A binding site built mostly from helices poses a mixed chemical problem when its nonpolar side chains lie among polar and acidic ones: a binder must cover the former without stranding the latter away from water or a partner. Such was the site on this target, a stress-response A/B barrel domain-containing protein from Bacteroidota. All structures and binding effects described here came from computation rather than measurement.

Target sequence: MLRHIVMMKFADRETRDKSARQVASLLNNLPDTVVSLKRMETGINLNTSHAAYDLVLTADFENKEGLEAYRIHPEHVAILNYLKPLVANSTVVDYFIKL

Starting nanobody sequence: EVQLLESGGGLVQAGDSLRLSCAASGRTFSIHAMGWFRQAPGKEREFVAAISFSGSITYYADSVKGRFTISRDNAKNTVYLQMNSLKPEDTAIYYCAAGKVGLFRKSYKPENYEYWGQGTQVTVSS

Predicted starting complex, target first:
Amino acid sequence: MLRHIVMMKFADRETRDKSARQVASLLNNLPDTVVSLKRMETGINLNTSHAAYDLVLTADFENKEGLEAYRIHPEHVAILNYLKPLVANSTVVDYFIKL
Amino acid sequence: EVQLLESGGGLVQAGDSLRLSCAASGRTFSIHAMGWFRQAPGKEREFVAAISFSGSITYYADSVKGRFTISRDNAKNTVYLQMNSLKPEDTAIYYCAAGKVGLFRKSYKPENYEYWGQGTQVTVSS
Repeated sequence: MLRHIVMMKFADRETRDKSARQVASLLNNLPDTVVSLKRMETGINLNTSHAAYDLVLTADFENKEGLEAYRIHPEHVAILNYLKPLVANSTVVDYFIKL
Repeated sequence: EVQLLESGGGLVQAGDSLRLSCAASGRTFSIHAMGWFRQAPGKEREFVAAISFSGSITYYADSVKGRFTISRDNAKNTVYLQMNSLKPEDTAIYYCAAGKVGLFRKSYKPENYEYWGQGTQVTVSS
């Protein structure tokens, strides 16, 4: 399995909570339409320190081909377009896991 | 927080075509799946068509498949229903509906839609 982790920090601090909840809902429903996305989990960060990001996703794929199919999927691309004006920073980690 | 307004209804003859529009307000249109439902007098509201928020996935009721086409333009905050080969049985009030954010599962169920328009009348004479 390939695990894909993304952390996001929103630009507008006044709307941070609302944005995090909406984006979490979008991501959590994505397995319904994106077949290659085997698991999606999201978390809204309780930590408010300067180093803290706001939202994390953890997604699992069978392999690199599954991750690529997800990246170009129209439903995922629509989420990216929605996110673009909202996200100030993001980071990504991809790694293999043993099941 | 989404308001929906249908337009394009009217009286047409059997075999004619008609295009319904649904204008949406609000900044979140692009993250709502959209549906069309209809209700004839004395009948329950029935599913017509649904479209995912990207527009890439569509569903149709069997009674309209091949005749009706749902589409959306996220830049204009608008959903369309192109209705071809209209029949008297298509006579109803047509409702535009917006799903809960990110939800597209079981789009034929009205319970999965959070916001509703007021409807537009379509009448098909023989």

Residues were numbered sequentially along each chain, without an antibody scheme. The target offered nonpolar surface at L26, P74, A78, I79 and Y82, polar groups at Q22, S25, N29 and T33, and negative charge at D32 and E75. Each mutant was made from, and compared with, the best design so far, called the reference.

## S52->K

The S52->K form of the binder was predicted to grip the target far less tightly. In CDR2, serine had hydrogen-bonded to target E75, whereas the mutant had no reliable pose. Lysine might have paired with that carboxylate, but its long, charged side chain was apparently hard to accommodate.

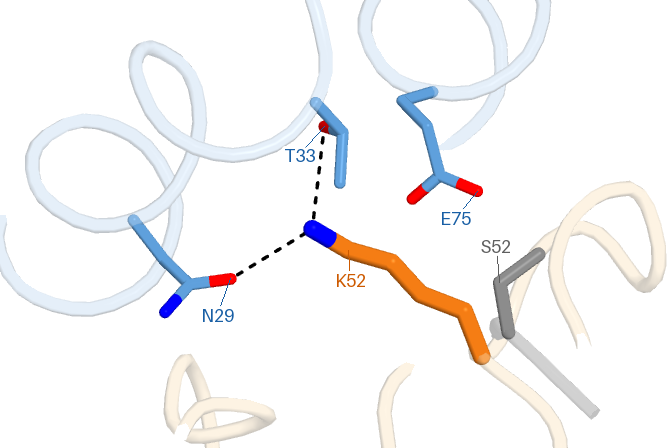
S52->K near target N29, T33 and E75, with the old side chain gray, the new one orange and target residues blue. Here and below, any dashes link polar atoms that lie close in one sampled model; the text goes by what most predictions agree on, which may be fewer bonds.

## I31->T, V101->G and R105->A

With I31->T, V101->G and R105->A in place, predicted binding fell sharply. Binder I31 in CDR1 had rested against target L26 and Y82; in CDR3, V101 had also covered L26, and R105 had formed a salt bridge with target D32. No convincing complex remained, plausibly because nonpolar surface and a charge pair were removed together.

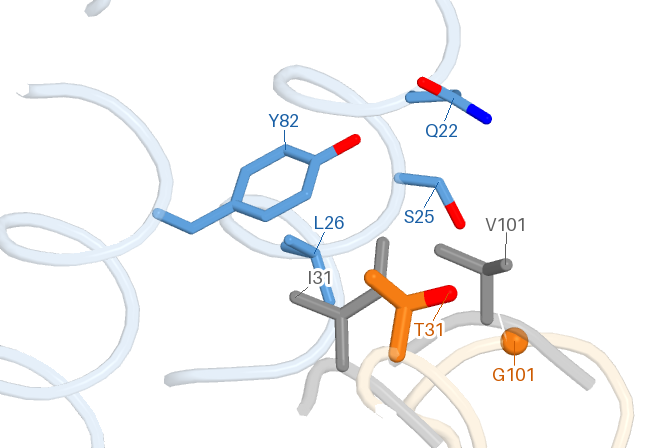
I31->T and V101->G near target Q22, S25, L26 and Y82.

## S52->D and G102->E

What happened to computed binding with S52->D and G102->E was that it dropped steeply. Binder S52 had hydrogen-bonded to target E75, and the G102 backbone in CDR3 to target N29. The mutant could not be placed reliably, perhaps because its added carboxylates were repelled by the acidic site.

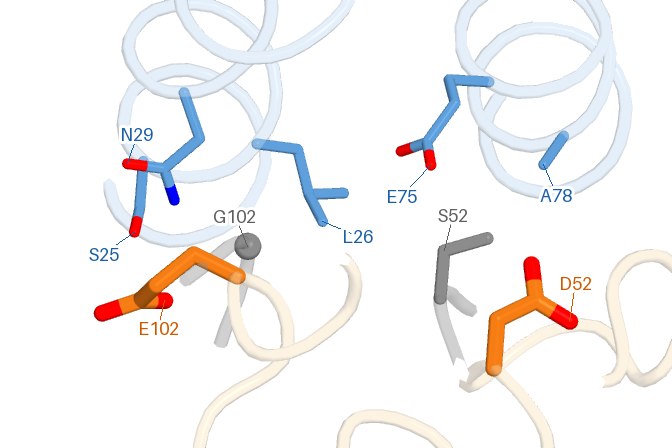
G102->E and S52->D near target S25, L26, N29 and E75.

## T28->D and S54->L

With T28->D and S54->L, the modelled binder appeared to bind far less tightly. T28 in CDR1 had only grazed target Q22 and Y82, but S54 in CDR2 had held target E75 through both backbone and side chain. Losing that hydroxyl was a plausible cause, although the pose was uncertain and the mutations were not separated.

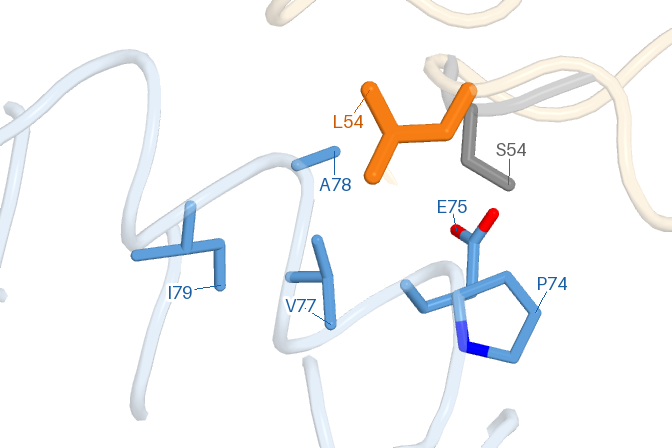
S54->L, laid onto the earlier pose, near target P74, E75 and A78.

## R105->K

The R105->K form was predicted to grip the target about as tightly as the reference, and was not kept. Arginine's salt bridge with target D32 gave way to simple contact from lysine. Retaining a long, positive side chain beside the carboxylate probably made the exchange tolerable.

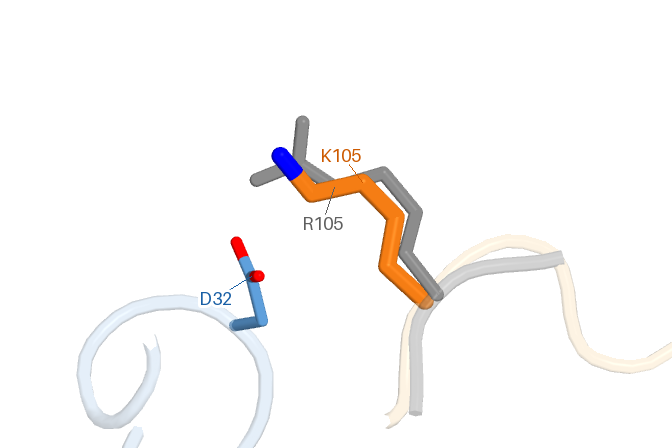
R105->K beside target D32.

## S56->A, G102->F and F104->Y

With S56->A, G102->F and F104->Y in place, computed binding fell a long way. In CDR2, S56 had touched target P74 and hydrogen-bonded to E75; in CDR3, the G102 backbone had bonded to target N29, while F104 skimmed T33. The lost hydroxyl or the added bulk could have been responsible, but no dependable pose emerged to distinguish them.

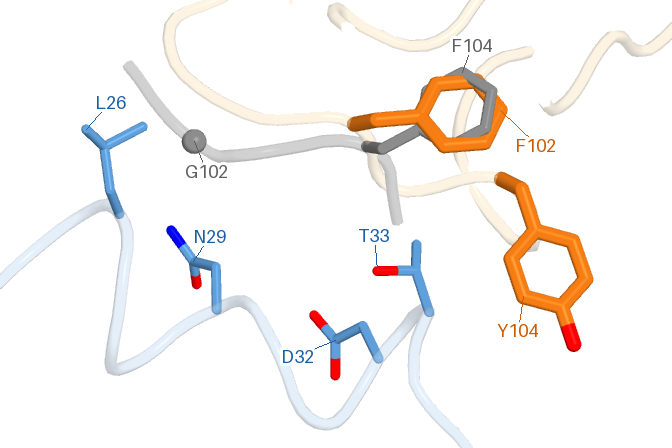
G102->F and F104->Y, laid onto the earlier pose, near target L26, N29, D32 and T33.

## G55->D and S56->T

The predicted effect of G55->D and S56->T was that binding went down greatly. Binder G55 had lain at the edge of target E75, to which S56 hydrogen-bonded. The mutant's placement was unresolved; aspartate may have repelled the glutamate, or either mutation may have distorted CDR2.

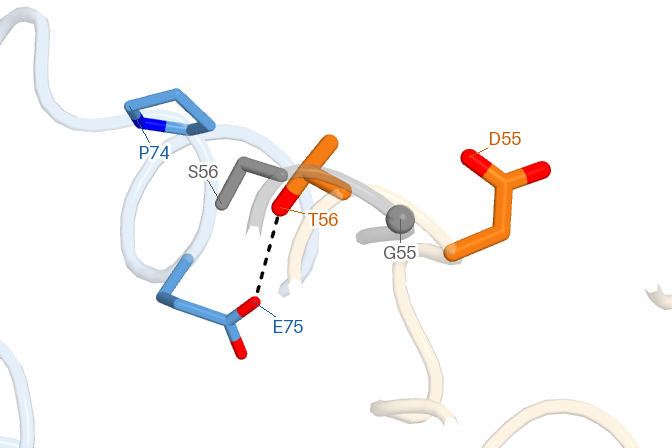
S56->T and G55->D near target P74 and E75.

## I31->V, F53->Y and V101->S

With I31->V, F53->Y and V101->S, the binder appeared in the model to bind much less tightly. All three original residues had contacted target L26, and F53 in CDR2 had also reached A78 and I79. No trustworthy pose resulted, suggesting that this nonpolar patch was poorly served by smaller or more polar partners.

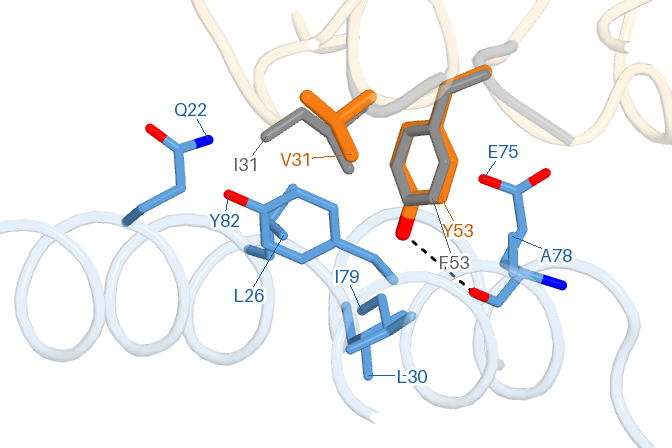
F53->Y and I31->V near target L26, A78, I79 and Y82.

## F53->L, V101->L and R105->K

The form carrying F53->L, V101->L and R105->K was predicted to grip far more tightly, and replaced the starting design as the reference. Binder L53 kept contact with target I79 and gained a backbone hydrogen bond to E75. L101 reached target Q22 as well as L26, and its backbone bonded to N29 in place of the G102 backbone. Binder F104 settled against target T33, and K105 lay against D32. Since R105->K alone had changed little, the gain probably came from a better fit of one or both leucines.

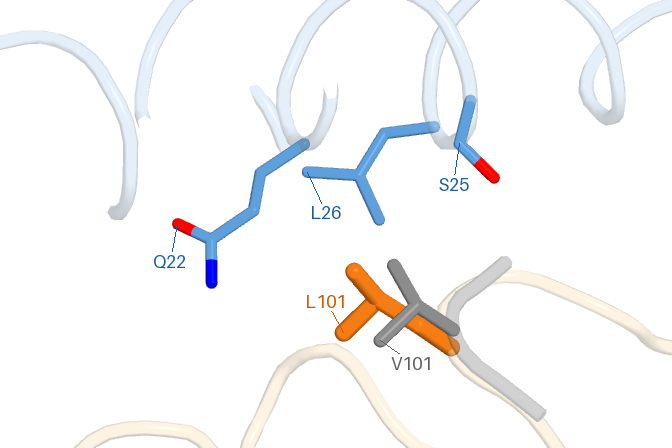
V101->L near target Q22, S25 and L26.

## F104->Y

With F104->Y in place, predicted binding rose, and this mutant became the reference. Phenylalanine had contacted only target T33, whereas tyrosine also met N29, L30, D32 and E75, hydrogen-bonding to the last. The hydroxyl seemingly anchored the ring in a partly polar region. Elsewhere, binder L53 gained contact with target A78, and the backbone bond to N29 returned to G102.

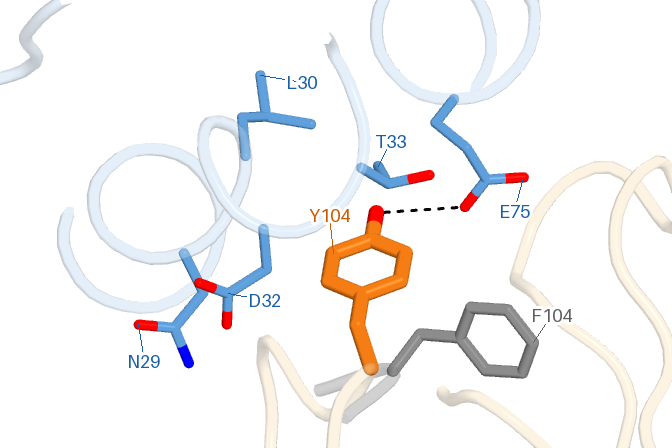
F104->Y near target N29, L30, D32, T33 and E75.

## S56->W, L101->V and Y104->T

What happened to modelled binding with S56->W, L101->V and Y104->T was that it went down sharply. Binder W56 touched target H73 and P74 but lacked serine's bond to E75, while V101 still met Q22 and L26. T104 touched target N29 and bonded to D32, yet surrendered L30, T33 and E75. The new contacts apparently did not repay those losses.

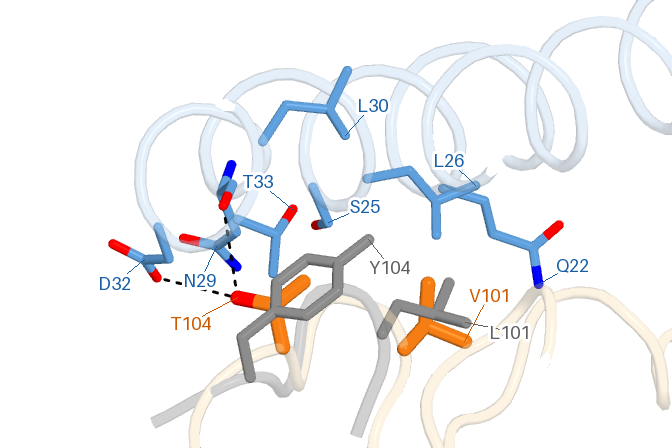
Y104->T and L101->V near target Q22, L26, N29, D32 and T33.

## S52->D, S54->M and K105->H

With S52->D, S54->M and K105->H, the binder was expected to bind far less tightly. Both serines had hydrogen-bonded to target E75, and in this reference K105 had formed a salt bridge with target D32. No credible pose was found, consistent with exchanging two hydroxyl donors and a cation for an acid, a nonpolar chain and a largely neutral ring.

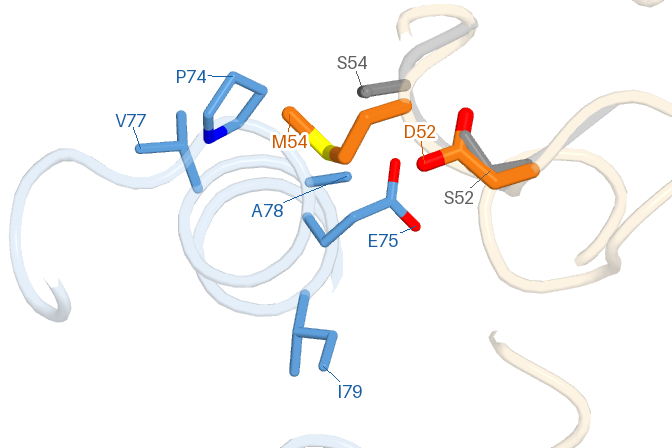
S54->M and S52->D, laid onto the earlier pose, near target P74, E75 and A78.

## G55->T

The G55->T form was predicted to grip the target far less tightly. Glycine had scarcely touched target E75, and the mutant had no settled pose, so contacts explained little. CDR2 may have needed glycine's small size or backbone freedom, which would also fit the earlier mutant containing G55->D.

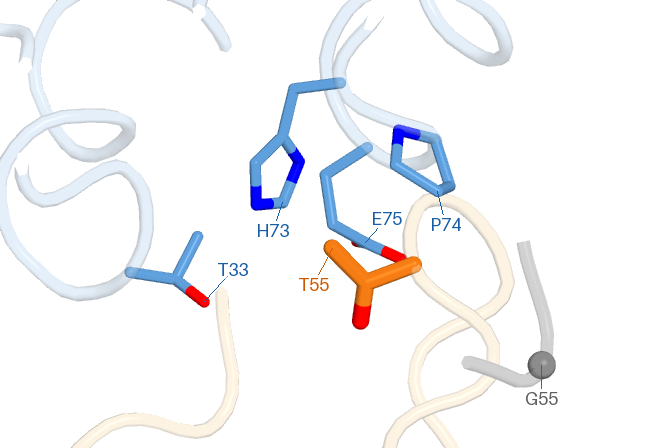
G55->T, laid onto the earlier pose, near target T33, H73, P74 and E75.

## I57->S, L101->G and Y104->F

With I57->S, L101->G and Y104->F in place, computed binding fell steeply. In CDR2, I57 had lain against target T33 and E75, but serine only brushed T33. Binder G101 made backbone bonds to target S25 and N29 without leucine's cover of Q22 and L26, and F104 retained only T33. Lost packing probably outweighed the contacts gained elsewhere.

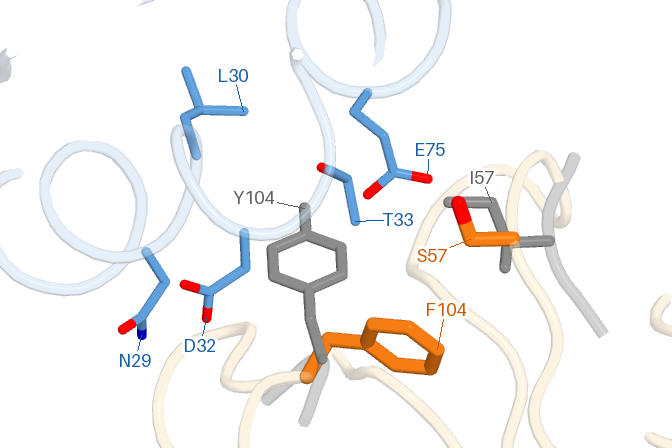
Y104->F and I57->S near target N29, L30, T33 and E75.

## K109->S

The predicted result of K109->S was that binding dropped greatly. Neither residue at this CDR3 position contacted the target consistently, so no direct interaction explained the loss. Binder Y104 did lose target D32 and E75 while bonding to the L26 backbone, hinting at an effect on loop shape; reduced positive charge may also have mattered.

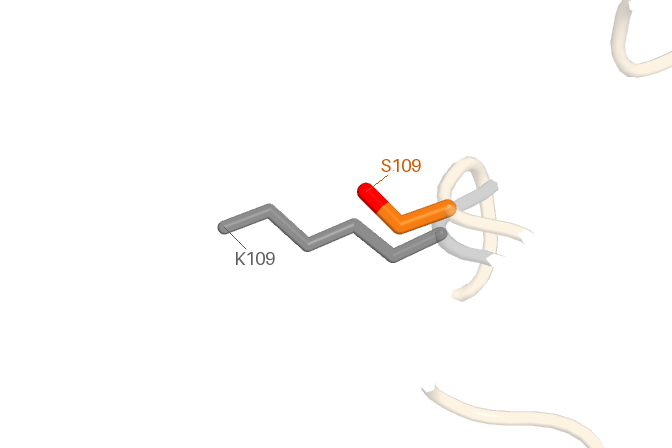
K109->S, with no target residue close enough to be drawn.

## R27->I and S52->Q

With R27->I and S52->Q, the modelled binder appeared to bind more tightly, and both mutations were kept. In CDR1, R27 had only grazed target Y82 and L86, and isoleucine made no lasting contact. Binder Q52 exchanged serine's bond to target E75 for one to T33, while lying against both. Its neutral amide may have suited a position where charged residues had not, although its contribution was not isolated. Binder S56 and Y104 also lost their bonds to E75, with Y104 bonding to the target L26 backbone instead, so those bonds seemed dispensable.

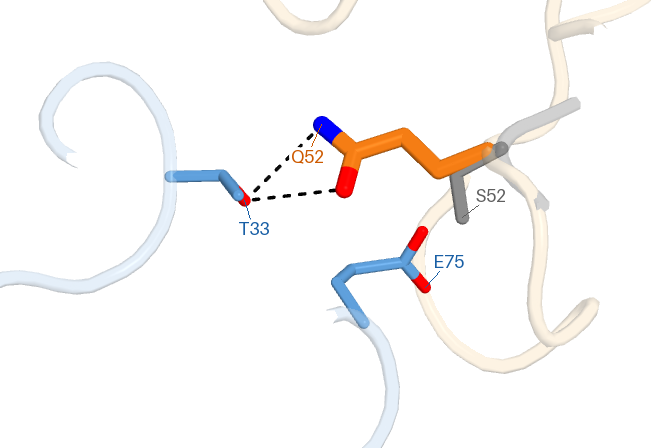
S52->Q near target T33 and E75.

## What the predictions favored

This last mutant was the best design, predicted to bind far more tightly than the start and modelled with a confident interface. It carried R27->I, S52->Q, F53->L, V101->L, F104->Y and R105->K.

Final sequence: EVQLLESGGGLVQAGDSLRLSCAASGITFSIHAMGWFRQAPGKEREFVAAIQLSGSITYYADSVKGRFTISRDNAKNTVYLQMNSLKPEDTAIYYCAAGKLGLYKKSYKPENYEYWGQGTQVTVSS

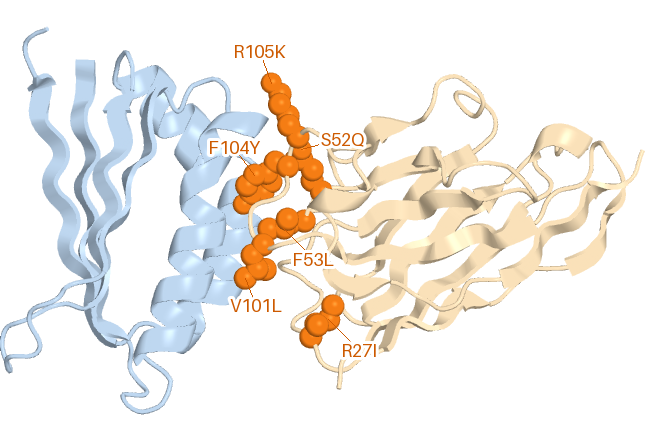
The final complex, with the target pale blue, the binder pale orange and side chains differing from the start as orange spheres.

The predictions favored aliphatic side chains at binder positions 31, 53 and 101, covering target Q22, L26, A78 and Y82. Around target T33 and E75, they favored neutral hydrogen-bonding residues: glutamine at 52, serine at 54 and, as the only gain isolated by a single mutation, tyrosine at 104. Either lysine or arginine at 105 suited target D32.

They also favored retaining binder G55 and K109 despite little or no direct contact. On the weaker evidence of combined mutations, G102, S56 and I57 were worth preserving too. The changes to avoid were charge at 52, loss of the hydroxyl at 54, bulk at either glycine, and small or polar residues over the target's nonpolar patch.